# Substitutions in a nanobody modelled against a bacterial phasin domain-containing protein

The starting design was a 121-residue nanobody (VHH) that sat against a largely helical surface of a bacterial phasin domain-containing protein, using its three CDR loops and part of its framework. All structures and binding outcomes described here were computed rather than measured.

Target sequence: MNIEQHMAAATRIERSLQKCTVQDWEMKIEGAMLAGTHWLNATLHRMGVTQPAADVFHSYLLTVNEYRRLCVAADETVRALSEIEDLRPPFVRGNWQGAQAAADRALALLSAIRVKVTQAG

Starting nanobody: QVQLVESGGGSVQAGGSLRLSCAASGYIEKIGWIAWFRQAPGKGDERVAVIFISTGYTNYADSVKGRFTISQDNAKNTVYLQMNSLKPEDTALYYCASFVRRYGGDDEENWGQGTQVTVSS

Predicted complex (target, then binder):
């Protein structure tokens, strides 16, 4: 996807997240991951680190060297997205207490990613 | 593969403090989070604290908030649980677990053997 397609998709998902309530912790975490991934790809393409034909889908599918390369380019964004991805097993697939707080954390991380990406360009 | 070794358990009087250590070795660069669990006699497992390695974010069970602190030392590949204001109810086998997402989407949880904490009145 090109930069504009990624940014449009991220924006659309964030509008949908605004309709979520305290009971929607699963959707908040999943939507934060999906929108955050679009923001990451938009900034990586803009920086010339990746091409529109080679989107990053999940940070955990990268080799260690690929992950480190992305961290050199966009450290805070990559680390924030990695945390959102890591919230899913315990709070979305599992039953750990504190799922509402985890969802709030995921949305806070998404907001930080959006601000970083949109202020840079 | 990640290996976890706990230490620092022991006996202490109520109001005392202990610091537990969880030393990680092996393929530690893909660890998403490390968590402390405890198992009291006649009770199920309780997740006590978690640290997300990418960002340093922490989360605690309500029963230990304000008394326990989880932290990491990157130079030693070790996660600590500082336990203050200990109560007899904190008596349990404490063990740590790590979460690693493998290339190709398969998840892996690794568990330590545990260290006993006994708090006497």

Numbering is sequential along each chain and follows no antibody scheme. Residues belong to the binder unless marked as the target's.

Trp33, Phe37, Arg47 and Val50 gathered around target Trp96, a loop residue. In CDR2, Phe52, Ser54, Thr55 and Tyr57 covered a helical patch comprising target Arg79, Glu83, Asp86, Leu87 and Arg105. In CDR3, Arg101 formed salt bridges with target Glu85 and Asp86, and Asp107 paired with target Arg93. Tyr27, Glu29 and Lys30 of CDR1 rested against target Val64. Each mutant was built on, and compared with, the best design up to that point, termed the template.

## 1. Thr55Ile/Arg102Ala/Gly105Ala/Asp107Leu

The predicted verdict on this mutant was a large loss. In the template, Thr55 hydrogen-bonded to target Glu83 and Asp107 paired with target Arg93, while Arg102 and Gly105 only grazed the target. Isoleucine and leucine side chains cannot make those polar interactions, but the mutant could not be placed reliably and no single substitution could be blamed.

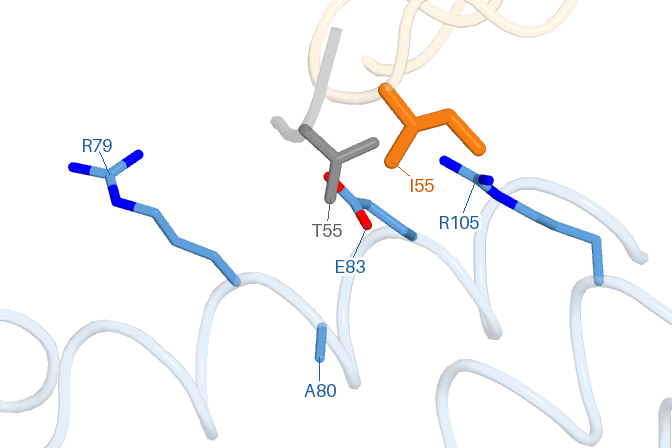
Thr55Ile near target Arg79, Ala80, Glu83 and Arg105, with the old side chain gray, the new one orange and target residues blue. Each close-up shows one of several predicted models, with close polar atoms joined by dashes; a bond that most other predictions lack is treated as absent in the text.

## 2. Thr55Ser

With Thr55Ser alone, predicted affinity was much lower. Serine retained a hydroxyl but lacked the methyl group that may have helped Thr55 sit against target Arg79 and Glu83. No dependable model of the complex emerged, and the contacts did not explain so large an effect in this template.

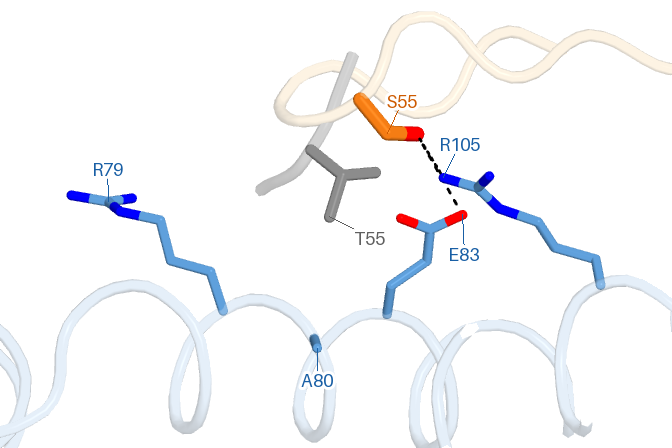
Thr55Ser beside target Arg79, Ala80, Glu83 and Arg105.

## 3. Phe52Leu/Tyr57Glu/Tyr103Pro/Gly104Leu

Modelled binding of this mutant was severely impaired. It removed the rings of Phe52, which lay on target Glu83, Asp86 and Leu87, of Tyr57, on target Glu83 and Arg105, and of Tyr103, on target Leu61. Lost packing, charge repulsion or a distorted CDR3 could each have contributed, but the new contacts were uncertain.

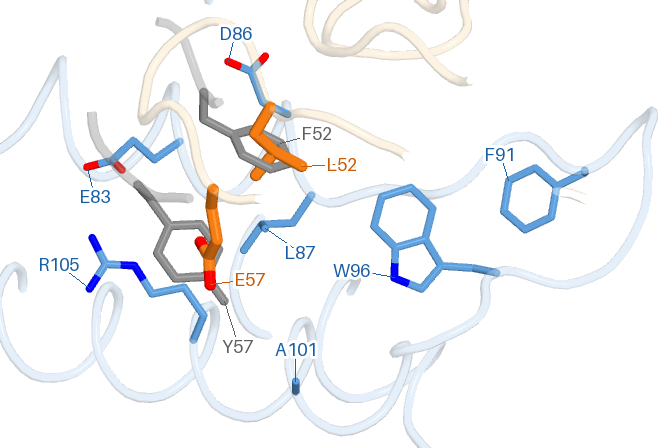
Phe52Leu and Tyr57Glu with target residues including Glu83, Asp86, Leu87 and Arg105.

## 4. Tyr57Ile/Arg102Thr

The prediction for Tyr57Ile/Arg102Thr read as a large loss in affinity. Tyr57 had rested against target Glu83 and Arg105, whereas Arg102 only brushed target Tyr60. Loss of the ring therefore seemed the likelier cause, although the substitutions were not separated and the mutant had no well-defined placement.

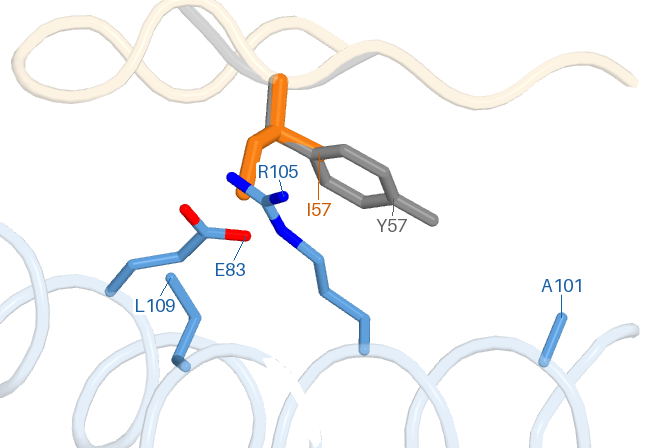
Tyr57Ile overlaid on the template's pose, with target Glu83, Ala101, Arg105 and Leu109.

## 5. Lys30Asn/Gly32Leu/Tyr57Lys/Asp107Asn

In predicted binding, this mutant was far inferior to the template. Lys30 had hydrogen-bonded to the backbone of target Leu62, and Gly32 lay near target Asp86, where leucine may have been too bulky. The Tyr57 ring and the charge facing target Arg93 were also removed. Without a trustworthy complex, the cause remained open.

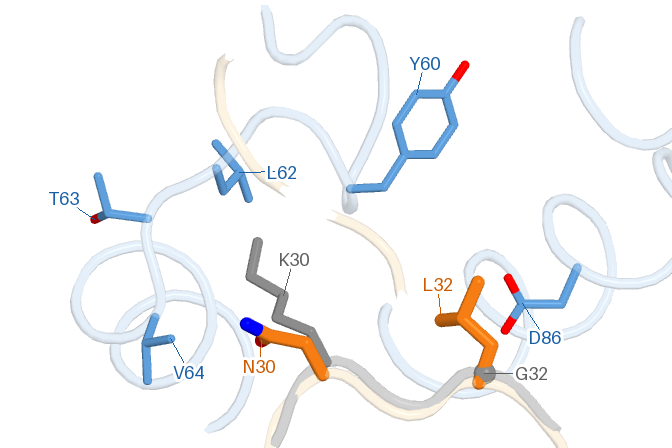
Lys30Asn and Gly32Leu overlaid on the template's pose, with target Tyr60, Leu62, Thr63, Val64 and Asp86.

## 6. Tyr57Trp

Tyr57Trp appeared to help binding in the predictions. Tryptophan preserved this CDR2 position's contacts with target Glu83 and Arg105 and also reached target Leu87 and Ala102. The larger indole ring probably buried nonpolar helical surface that tyrosine had left uncovered. This mutant became the template.

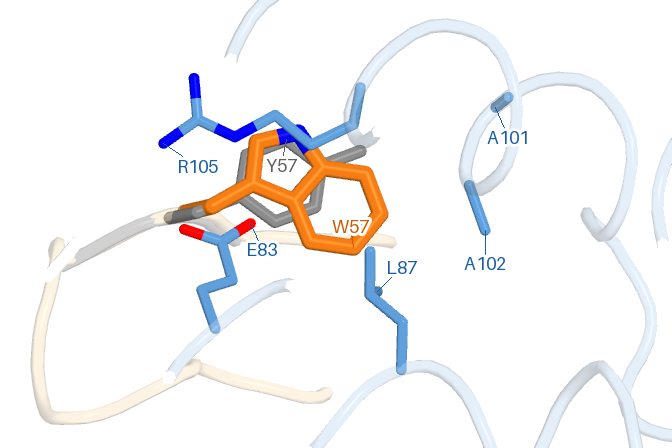
Tyr57Trp among target Glu83, Leu87, Ala101, Ala102 and Arg105.

## 7. Val50Phe/Phe52Leu/Ser54Thr/Tyr103Leu

The computed verdict on these substitutions was a large loss. Val50 had sat against target Trp96, where phenylalanine might crowd the indole, and Phe52 had offered target Glu83, Asp86 and Leu87 a flat face that leucine lacks. Ser54 and Tyr103 had met target Arg79 and Leu61, respectively. The mutant could not be positioned reliably, so any explanation stayed tentative.

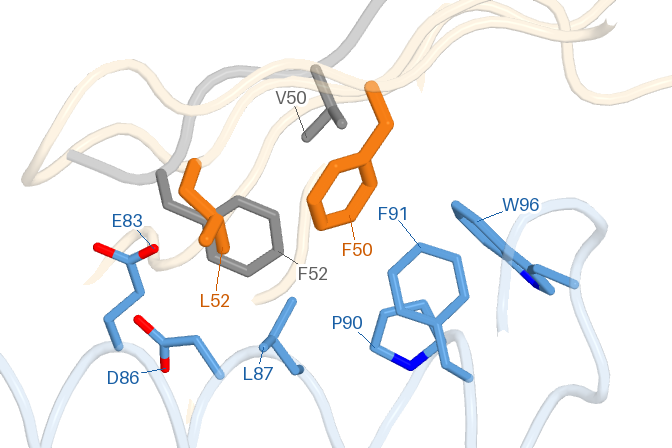
Phe52Leu and Val50Phe with target Glu83, Asp86, Leu87, Pro90, Phe91 and Trp96.

## 8. Ala35Met/Arg101Tyr

Once Ala35Met/Arg101Tyr was introduced, expected affinity fell sharply. Ala35 lay at the edge of target Trp96, perhaps leaving no room for methionine. In this template Arg101 leaned on target Tyr60, close to the like charges of target Arg88 and Arg93. Any relief of that repulsion was apparently outweighed, and no credible bound arrangement was obtained.

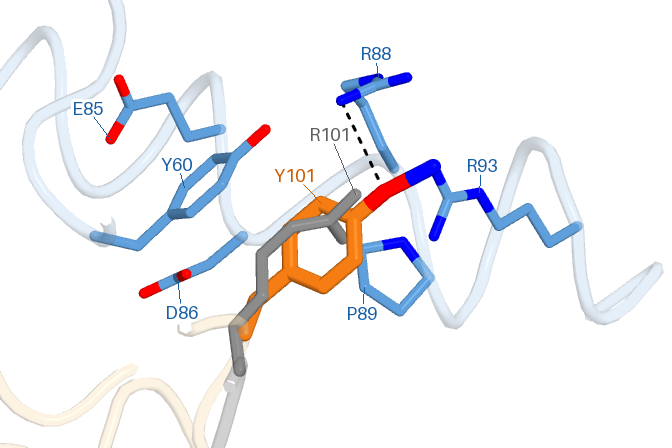
Arg101Tyr near target Tyr60, Glu85, Asp86, Arg88, Pro89 and Arg93.

## 9. Thr55Ser/Phe99Tyr

Predicted binding of the Thr55Ser/Phe99Tyr mutant was improved. Ser55 kept the hydrogen bonds to target Glu83 and Arg105 but lost threonine's packing, while Tyr99 in CDR3 stayed on target Pro89 and added target Asp86. Elsewhere, Trp57 and Asn59 reached target Phe91, Tyr103 traded target Leu61 for target Val64, and Lys30 lost its bond to the target Leu62 backbone.

Because Thr55Ser alone had fared badly in mutant 2, its effect probably depended on context, here Trp57 or Tyr99. Both substitutions were carried forward.

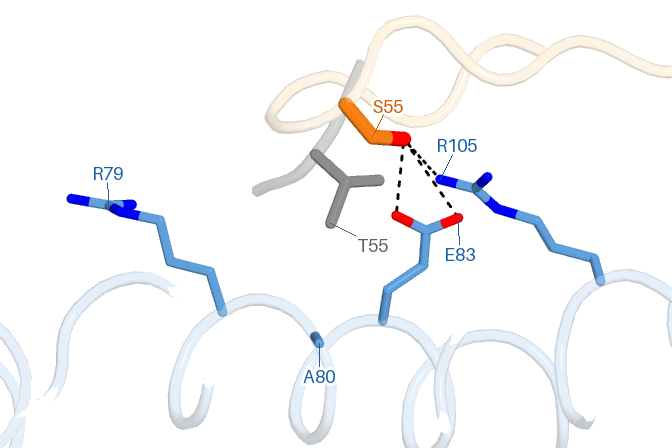
Thr55Ser with target Arg79, Ala80, Glu83 and Arg105.

## 10. Tyr27Arg/Tyr103Asn

Tyr27Arg/Tyr103Asn left modelled binding on par with the template. Tyr27 had no persistent contact, and Arg27 only skimmed target Val64. Asn103 exchanged tyrosine's packing against target Leu62, Thr63 and Val64 for glancing contacts, suggesting that this packing contributed little or that its loss was offset. Neither substitution was kept.

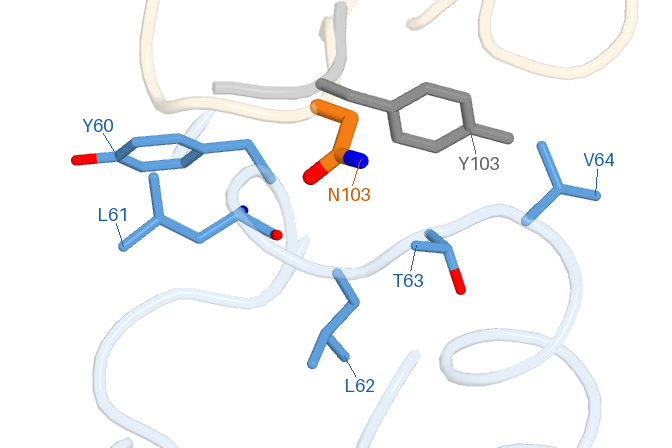
Tyr103Asn alongside target Tyr60, Leu61, Leu62, Thr63 and Val64.

## 11. Trp33Phe

Trp33Phe seemed not to matter for predicted binding. Phenylalanine in this CDR1 position still lay against target Pro90 and Trp96 but lost the hydrogen bond to the target Asp86 backbone, while Phe52 gained contact with target Phe91. Ring packing thus appeared more important here than the hydrogen bond. The template was unchanged.

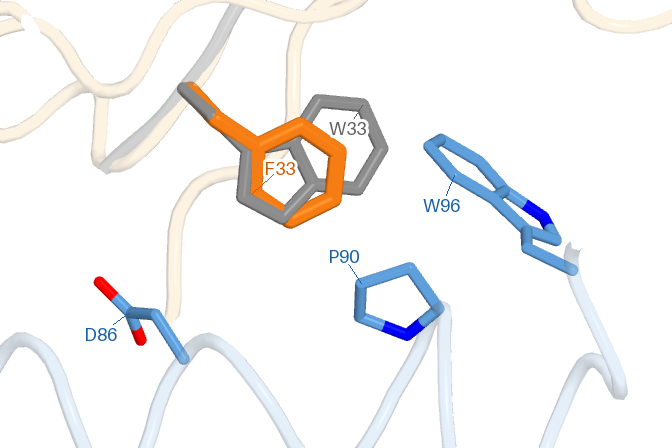
Trp33Phe next to target Asp86, Pro90 and Trp96.

## 12. Trp57Glu

For Trp57Glu, the predicted verdict was a large loss. Trp57 had covered target Leu87, Phe91, Ala102 and Arg105, and the mutant found no convincing placement. Although glutamate could in principle pair with target Arg105, this largely nonpolar site appeared to favor a broad ring over a charge, consistent with mutants 3 to 6.

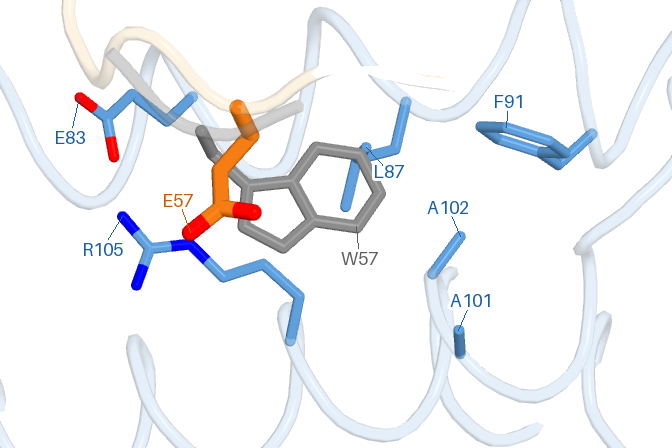
Trp57Glu among target Glu83, Leu87, Phe91, Ala101, Ala102 and Arg105.

## 13. Gly32Ala/Trp33Phe/Arg102Tyr/Tyr103Phe

With these substitutions in place, computed affinity was higher. Ala32 pressed against target Asp86, which glycine had scarcely reached. Phe33 stayed on target Pro90 and Trp96, and Tyr102, like arginine, only grazed target Tyr60. Phe103, lacking tyrosine's hydroxyl, left target Leu62, kept target Thr63 and Val64, and added target Ser59, Tyr60 and Tyr67.

Arg101 gained a hydrogen bond to target Ser59 and a salt bridge with target Glu85, and Phe52 reached target Phe91, although Tyr99 left target Asp86. Since Trp33Phe alone had been neutral, closer packing at positions 32 and 103 was a plausible cause, but neither was tested alone. The whole set entered the template.

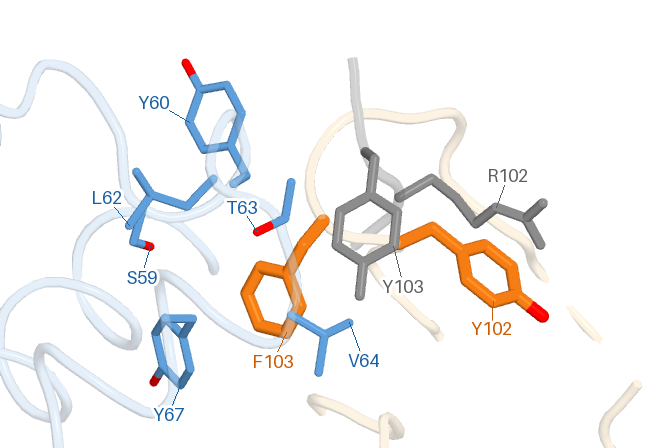
Tyr103Phe and Arg102Tyr with target Ser59, Tyr60, Leu62, Thr63, Val64 and Tyr67.

## 14. Lys30Gly

Lys30Gly probably made no real difference to predicted affinity. By this stage Lys30 only brushed target Val64, so little was given up when glycine made no lasting contact. Phe52 also slipped off target Phe91 without evident cost. The substitution was not retained.

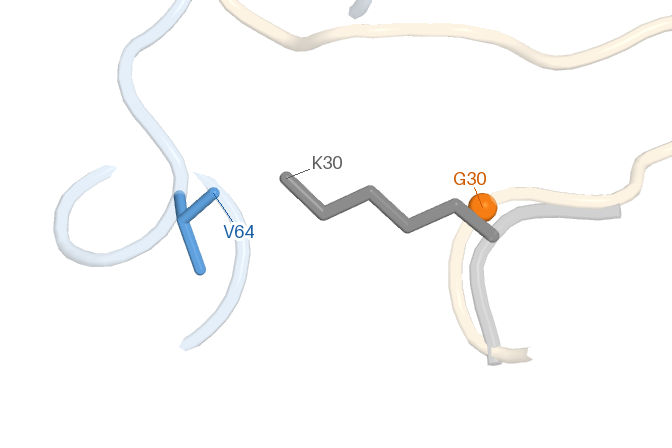
Lys30Gly near target Val64.

## 15. Phe33Trp/Ser54Gly/Ser55Thr/Asp107Gly

This mutant was predicted to bind far less well than the template. Gly107 abolished the salt bridge with target Arg93, Gly54 lost a marginal contact with target Arg79, and Phe103 withdrew from target Ser59, Tyr60 and Tyr67. Trp33 and Thr55 preserved the existing contacts at their positions. The missing salt bridge and the flexibility of the new glycines were plausible causes, though neither was isolated.

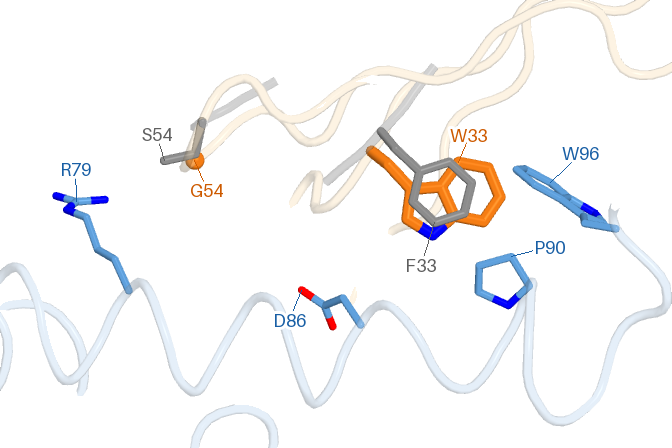
Phe33Trp and Ser54Gly with target Arg79, Asp86, Pro90 and Trp96.

## 16. Ser55Leu/Asp106Gly

Ser55Leu/Asp106Gly appeared to help modelled binding. Leu55 gave up serine's hydrogen bonds to target Glu83 and Arg105 and instead lay against target Arg79 and Glu83, presumably along their aliphatic portions. Neighboring Ser54 gained hydrogen bonds to target Arg79. Arg101 exchanged its bonds to target Ser59 and Ser82 and its salt bridge with target Glu85 for a bond to that glutamate's backbone.

Position 106 in CDR3 had no stable contact before or after, but an indirect effect of glycine could not be excluded. Both substitutions were carried forward.

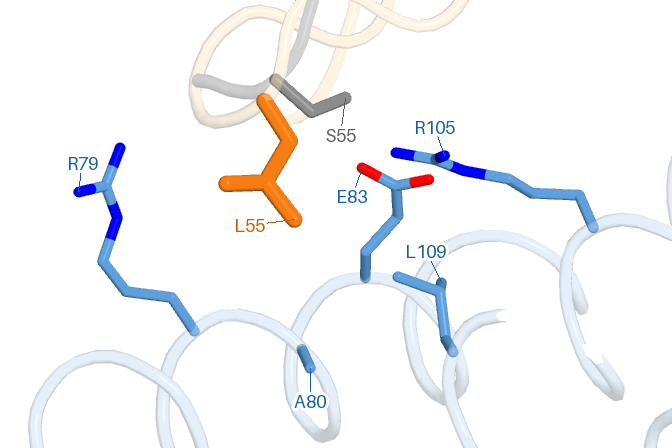
Ser55Leu beside target Arg79, Ala80, Glu83, Arg105 and Leu109.

## 17. Tyr27Phe/Phe33Glu

The computed verdict on Tyr27Phe/Phe33Glu was a large loss. Tyr27 had no consistent contact, whereas Phe33 lay on target Pro90 and Trp96. Placing a carboxylate against those rings, near the negative charge of target Asp86, was the likelier cause, although the mutant's placement was too uncertain to confirm it.

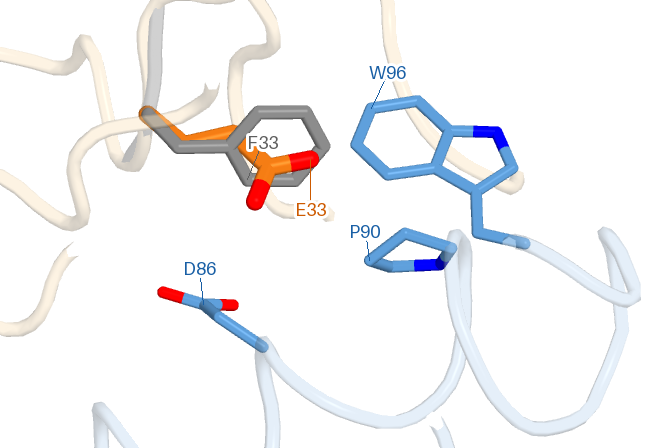
Phe33Glu overlaid on the template's pose, with target Asp86, Pro90 and Trp96.

## Final design and what the predictions favored

Mutant 16 was the best design overall, with a confidently modelled interface and far better predicted binding than the start. It carried Gly32Ala/Trp33Phe/Thr55Leu/Tyr57Trp/Phe99Tyr/Arg102Tyr/Tyr103Phe/Asp106Gly.

Final nanobody: QVQLVESGGGSVQAGGSLRLSCAASGYIEKIAFIAWFRQAPGKGDERVAVIFISLGWTNYADSVKGRFTISQDNAKNTVYLQMNSLKPEDTALYYCASYVRYFGGGDEENWGQGTQVTVSS

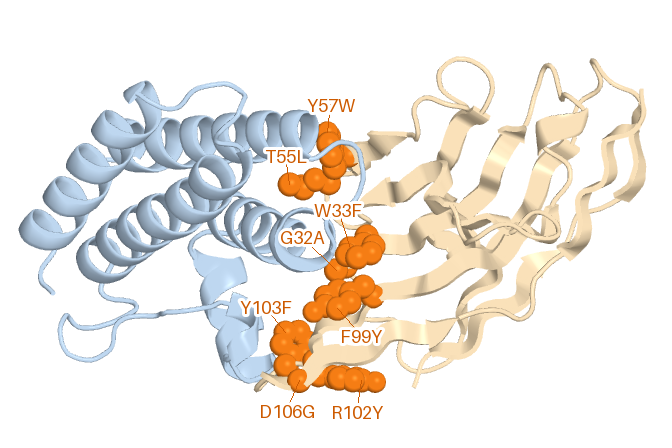
The final complex, with the target pale blue, the binder pale orange and side chains that differ from the start shown as orange spheres.

The predictions favored aromatic coverage of the target's nonpolar patches. The clearest preference was tryptophan at position 57, over target Leu87, Phe91, Ala101, Ala102 and Arg105, with Phe52 covering the adjoining surface. Target Trp96 was enclosed by Phe37, Arg47, the compact Ala35 and Val50, and a ring at position 33, where phenylalanine and tryptophan served about equally.

On evidence from combined substitutions only, the predictions also favored alanine at 32, leucine at 55 beside a hydrogen-bonding Ser54, tyrosine at 99 and phenylalanine at 103. The preferred CDR3 kept Arg101 paired with target Asp86, while Gly104 and Gly105 made backbone hydrogen bonds to target Tyr60. Positions 27 and 30 tolerated change in later templates.

The predictions disfavored glutamate at 57 and probably at 33. Mutants that enlarged position 35 or 50, or replaced Phe52, Arg101 or Asp107, also fared much worse, so these changes appeared best avoided, although each was tested only alongside others.